# Design review: a minibinder against a putative DnaT-like domain-containing protein

The target was a putative DnaT-like domain-containing protein from unclassified Caudoviricetes.

Target sequence: MAITLRIQNDNGNTENANSYIDVDWFKEYCEESGYDIMAEFGEPDQSDPPVIAVNEELIKVHLVRAKKHMDIAHTYKGEAASNDGSSAFPRHDLTDRAGYLVTGIALPMKQAQAEFAWLSKTLPEGLNPNPTRDASGALVTQISERVGPISESKSFAMGGSYVKPTYPVPDGILKAAGYVMTGGTIIRG

Starting binder sequence: SSEEERRAAEEMEEQLLRLFEHAYEQGDIEQMSYAVRLYDQRGTPRAAPQFERLREALRAAQQ

All structures and outcomes here were computed, not measured in an assay.

## Helix 2 and the target's backbone

In the first trial, predicted affinity for the target decreased following Q31M, with the starting design as parent. Gln31, on the binder's second helix, had rested against target Val51 and Ile52 and hydrogen-bonded to the Ile52 backbone. Methionine has similar reach but no amide, so losing that bond was a plausible cause, although the variant could not be placed reliably on the target.

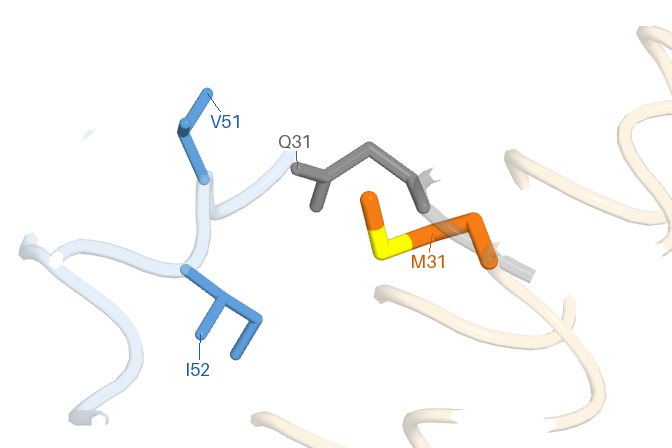
Q31M near target Val51 and Ile52, with the old side chain in gray, the new one in orange and target residues in blue. Only one of the repeated predictions is pictured each time, with dashes for its possible hydrogen bonds; the discussion ignores those that don't recur across predictions.

Introduced into the same parent, Q31V produced a large loss in predicted binding. Its pose was also uncertain. Like methionine, valine cannot make the side-chain hydrogen bond, and being short and branched it may have given up the packing on target Val51 and Ile52 as well, which would explain the heavier cost.

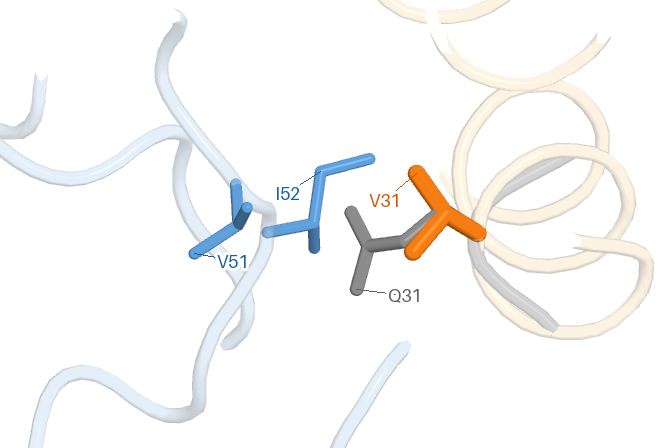
Q31V beside target Val51 and Ile52.

With L38T, modelled binding deteriorated sharply relative to the parent. Leu38, on the binder's helix 2, had nestled against two hydrophobic target residues, Met38 and Ile52. No dependable structure emerged for the variant, but the smaller, more polar threonine would be expected to cover that patch poorly.

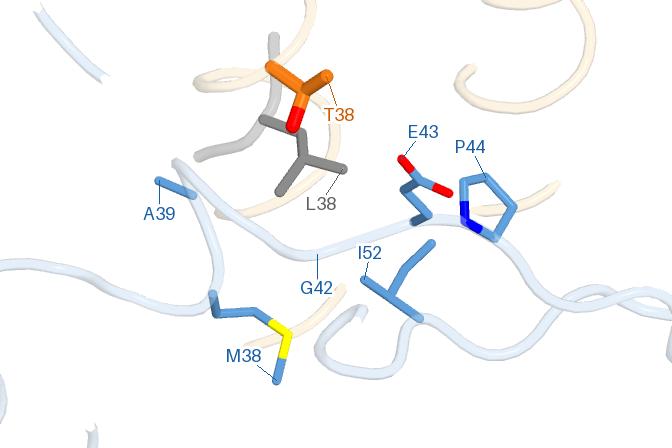
L38T among target Met38, Ala39, Gly42, Glu43, Pro44 and Ile52.

For the R42K variant, the predicted strength of binding shrank. Binder Arg42, a turn further along helix 2, had hydrogen-bonded to the backbone of target Ala39, Glu40 and Gly42. Lysine kept the positive charge, which suggested that arginine's broad, branched array of donors was what mattered. The lysine's own contacts could not be established.

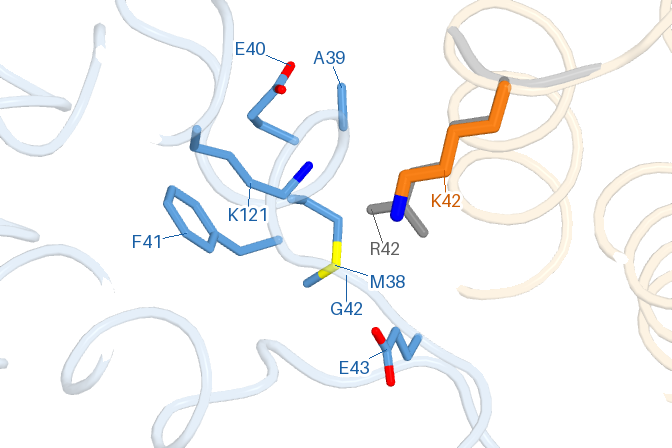
R42K with the target stretch from Met38 to Glu43, and target Lys121.

## The target's loop residues

Computed affinity fell steeply from the parent's level following Q15F. Gln15, on the binder's first helix, had lain against target Pro44. Aromatic rings often pair well with proline, but this one may have been too bulky or rigid for the space. The variant's placement was too doubtful to confirm that.

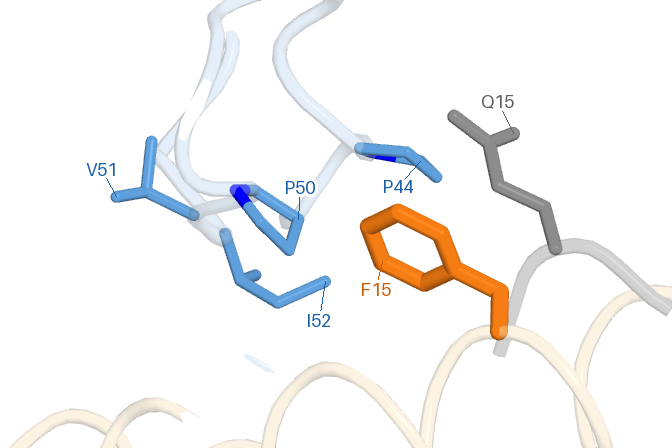
Q15F near target Pro44, Pro50, Val51 and Ile52.

Placed in the parent, R37V produced no net change in predicted binding. Arg37, on the binder's helix 2, had formed a salt bridge with target Asp36, whereas valine leaned on target Ala39. Either the bridge was worth little, as is common near solvent, or the new contact compensated. The swap was not kept.

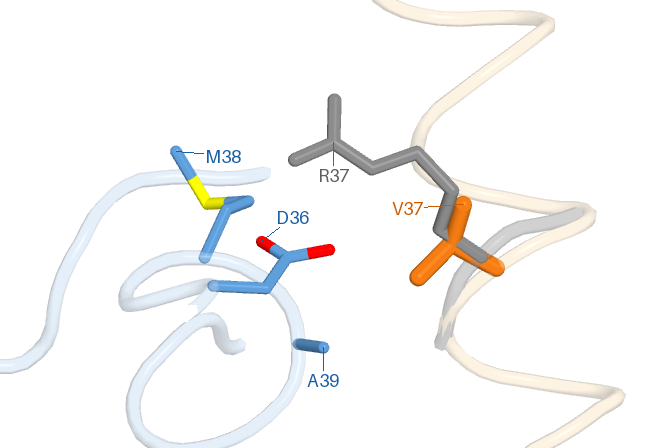
R37V with target Asp36, Met38 and Ala39.

With H22F, modelled binding persisted essentially unchanged, and the parent was retained. Histidine and phenylalanine both met target Pro49 from this position on binder helix 1. A flat ring against the proline seemed sufficient, with no evident need for histidine's nitrogens.

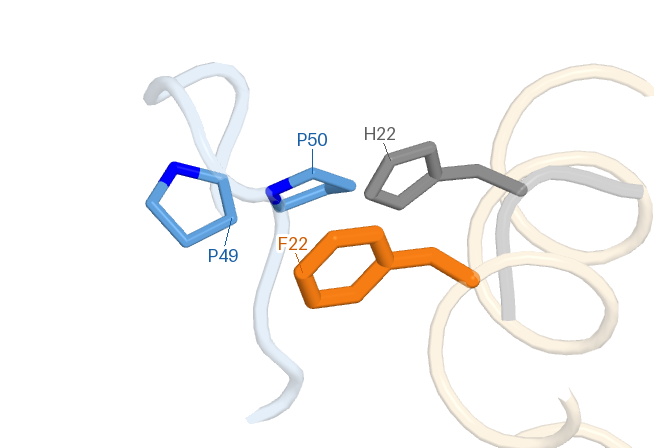
H22F beside target Pro49 and Pro50.

## The patch around target Ile52

For the A35Y variant, the computed strength of binding shrank greatly. Ala35, on the binder's helix 2, had only grazed target Ile52. It sat on the same helical face as binder Gln31 and Leu38, so a tyrosine there may have held them away from the target. No trustworthy pose was available to check this, but the light contact apparently did not mean spare room.

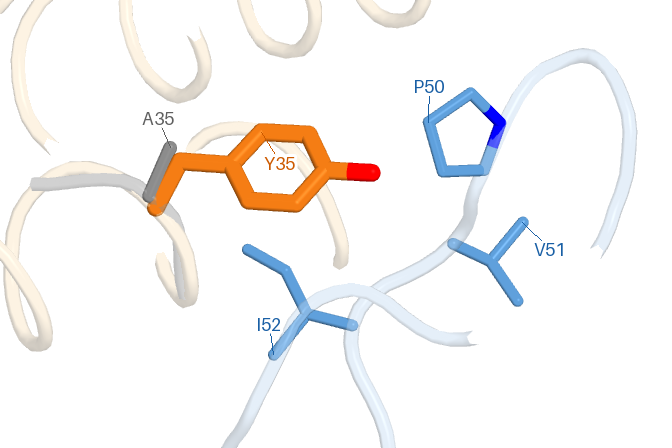
A35Y near target Pro50, Val51 and Ile52.

Predicted affinity decreased following L38K, with the starting design still the parent. Lysine would bring a charge to the spot where binder Leu38 had covered target Met38 and Ile52, though its actual placement remained unresolved. Its long hydrocarbon stem may have preserved some packing, which would fit a milder loss than threonine's.

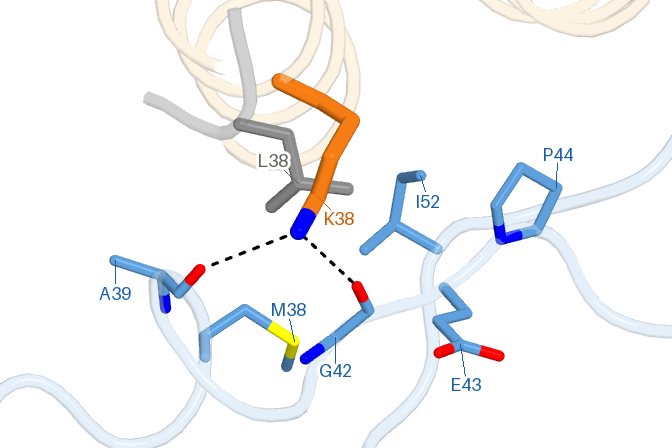
L38K among target Met38, Ala39, Gly42, Glu43, Pro44 and Ile52.

## Along helix 1

Introduced into the parent, M12F produced a gain in predicted binding. Met12, on the binder's helix 1, had made no consistent contact, while phenylalanine just reached target Pro44. Elsewhere, binder Gln41 settled against target Glu40, binder Leu19 left target Val51, and binder Arg42 came near the like charge of target Lys121. The ring may have extended the nonpolar surface facing the proline, but these mixed changes did not fully explain the gain. The M12F variant became the parent.

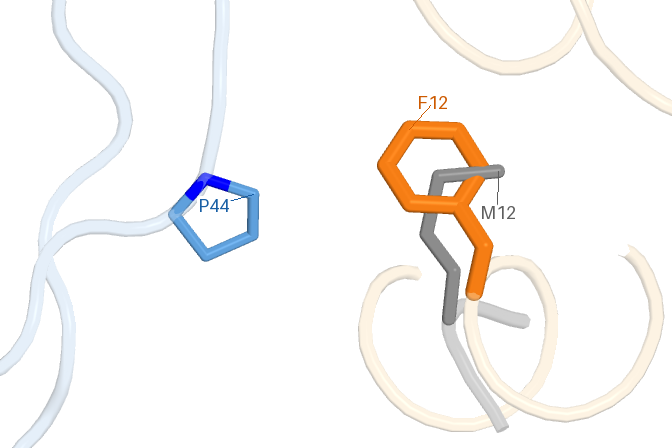
M12F beside target Pro44.

With S2V, computed binding stayed about level with the new parent. Neither serine nor valine engaged the target steadily from this position at the start of the binder's helix 1, so the added hydrophobicity had no apparent partner. Serine was retained.

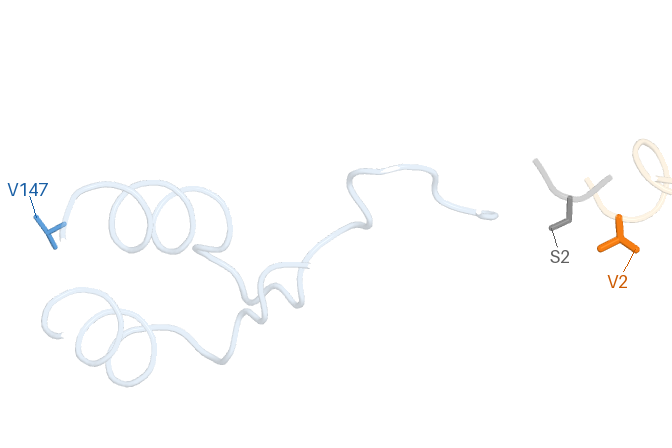
S2V shown with target Val147.

For the L19A variant, the predicted strength of binding grew. In the parent, binder Leu19 had touched target Pro44, Pro50 and Ile52, and alanine kept the latter two. Binder Phe12 now sat properly against target Pro44, and binder Leu16 gained both Pro44 and Ile52. Binder Gln31 and Gln41 gave up their packing on target Val51 and Glu40, respectively. The smaller side chain probably let its helix 1 neighbours seat more closely. M12F+L19A was carried forward as the parent.

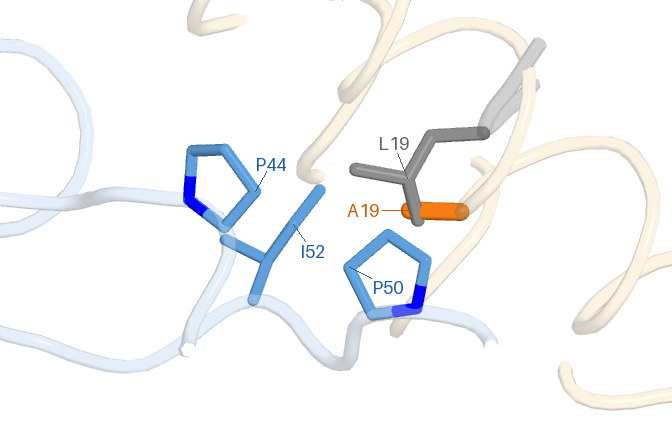
L19A with target Pro44, Pro50 and Ile52.

Modelled affinity decreased following A19R, with that parent as reference. Arginine kept alanine's contacts with target Pro50 and Ile52, added Pro44 and Val51, and hydrogen-bonded to the target's Asp45 backbone. Binder His22 and Gln31 also gained packing. However, binder Leu16 lost target Ile52, and binder Arg18 lost both its salt bridge to target Asp48 and its contact with Pro50. As with leucine, a larger residue at position 19 seemed to make contacts at its neighbours' expense.

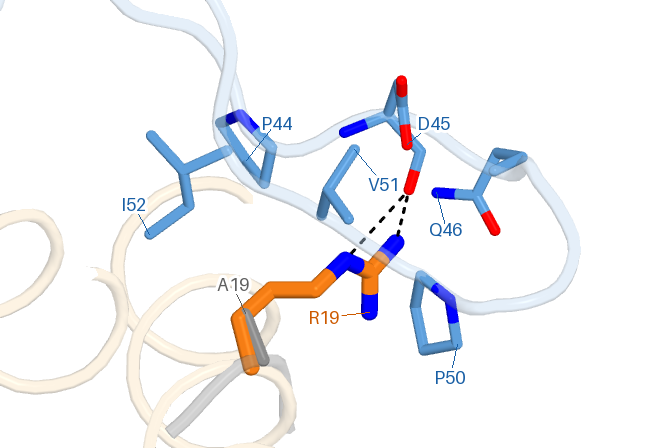
A19R among target Pro44, Asp45, Gln46, Pro50, Val51 and Ile52.

## The hydrophobic surface and its acidic edge

Made in the parent, Y34M produced no net change in computed binding. From the binder's helix 2, methionine covered target Met38 and Ile52 as tyrosine had, and binder Phe12 picked up a contact with target Glu43. Nonpolar surface appeared to be enough here, without the ring or hydroxyl. The parent kept its tyrosine.

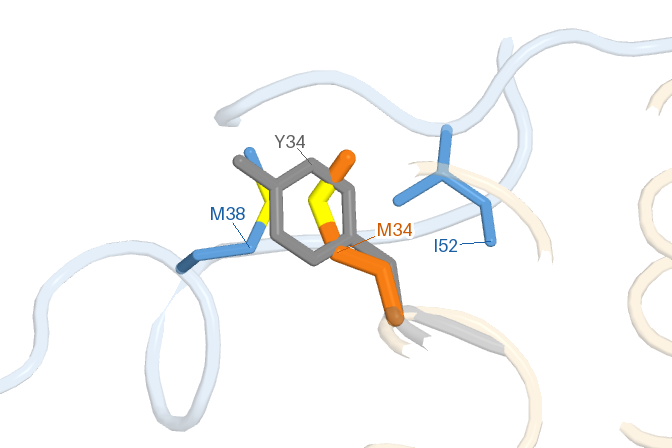
Y34M beside target Met38 and Ile52.

With L16E, predicted binding deteriorated relative to the parent. Leu16, on the binder's helix 1, had spanned target Pro44 and Ile52, but glutamate held only Pro44. Although binder Phe12 gained target Glu43, binder Leu38 lost target Met38, and binder Arg42 lost its hydrogen bond to the target's Ala39 backbone. A carboxylate probably suited this hydrophobic spot poorly, especially in so acidic a region of the target.

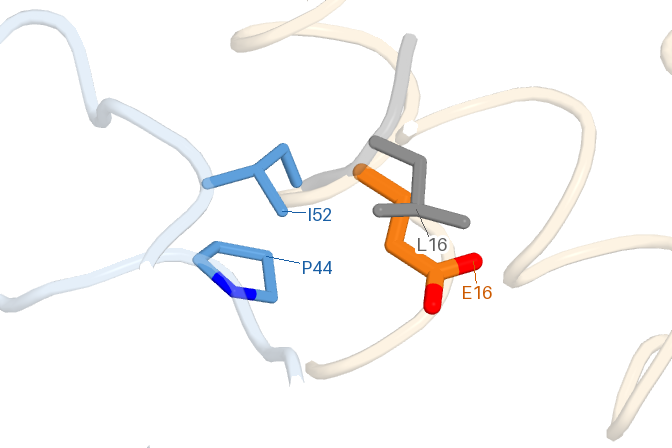
L16E near target Pro44 and Ile52.

For the Q41R variant, the modelled strength of binding grew. Gln41, on the binder's helix 2, had rested on target Ala39 and hydrogen-bonded to target Glu40. Arginine preserved the Ala39 contact and formed a salt bridge with Glu40. Adding a complementary charge without sacrificing packing was the likely benefit, and M12F+L19A+Q41R became the parent.

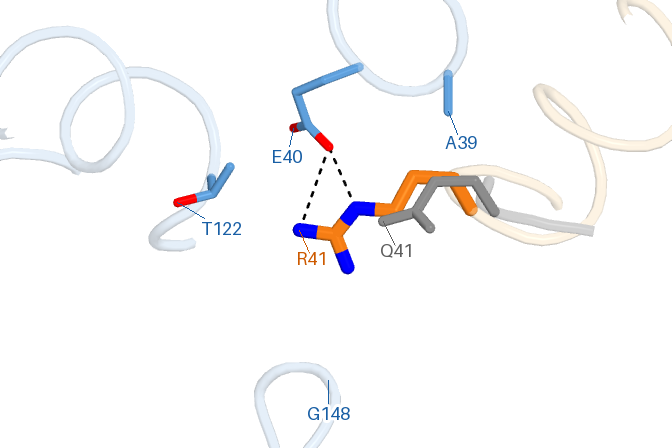
Q41R with target Ala39, Glu40, Thr122 and Gly148.

Against that parent, predicted affinity decreased following L38F. Binder Leu38 had by then been in contact with target Met38, Ala39, Gly42 and Ile52, and phenylalanine traded Ala39 for Glu43. Binder Arg41 exchanged its packing on target Ala39 for a backbone hydrogen bond, while binder Arg42 lost its bond to that backbone and its packing on target Glu40. The larger ring seemed to disturb both arginines. Together with threonine and lysine, it suggested that this site required leucine's size and shape as well as its hydrophobicity.

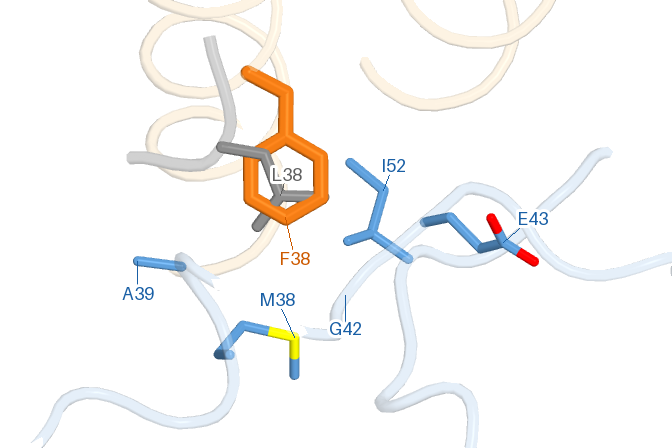
L38F among target Met38, Ala39, Gly42, Glu43 and Ile52.

Introduced into the parent, Y34R left predicted binding about where it was. The binder's new arginine lay against target Met38 and Ile52, as tyrosine and methionine had, and added a hydrogen bond to the Ile52 backbone. Its long stem presumably supplied the packing, while the cost of partly burying a charge may have offset the new bond. The swap was not adopted.

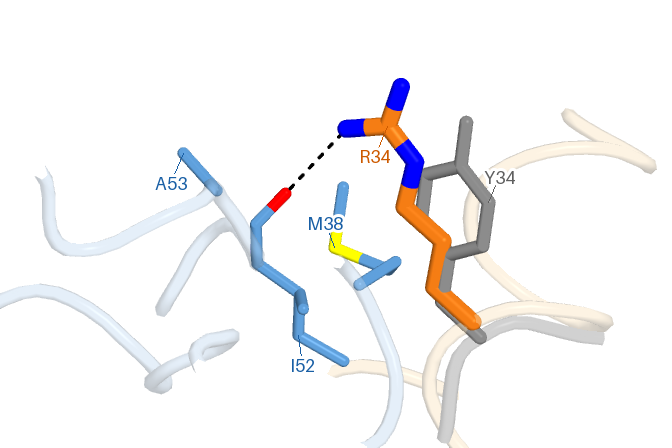
Y34R with target Met38, Ile52 and Ala53.

## The whole interface

The best design overall was M12F+L19A+Q41R, which was predicted to bind far better than the starting design.

Its sequence: SSEEERRAAEEFEEQLLRAFEHAYEQGDIEQMSYAVRLYDRRGTPRAAPQFERLREALRAAQQ

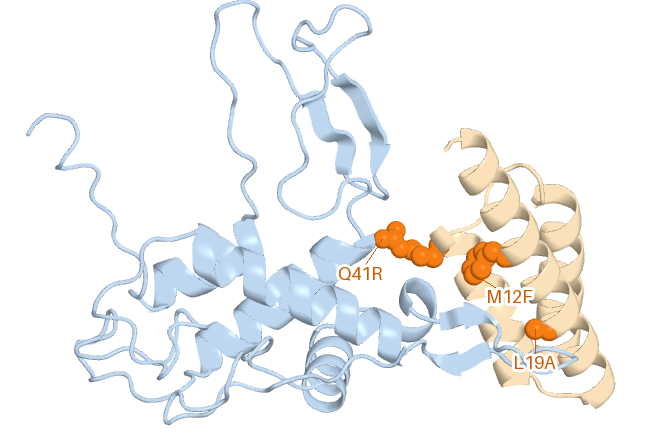
The whole final complex, with the target in pale blue, the binder in pale orange and the side chains that differ from the start as orange spheres.

On the binder's helix 2, the predictions favored a closely fitted hydrophobic residue flanked by hydrogen bonds to the target's backbone. Leu38 covered target Met38 and Ile52, Gln31 bonded to target Ile52, and Arg42 bonded to target Ala39 and Gly42. Every replacement tried at these three positions lowered predicted binding. At position 41, arginine was preferred to glutamine opposite target Glu40.

On the binder's helix 1, they favored a snug fit against target Pro44, Pro50 and Ile52: phenylalanine at 12, glutamine at 15, a hydrophobic leucine at 16 and a small alanine at 19. Other binder positions allowed more freedom. Position 22 accepted either ring tried, 34 accepted tyrosine, methionine or arginine, and 2 and 37 both tolerated valine.

The predictions argued against aromatic bulk at binder positions 15, 35 and 38, larger side chains at 19, an acid at 16, and polar or charged residues at 38. Extra contacts from a single residue were a poor guide, and the favored side chains were those that let the rest of the binder sit well against the target.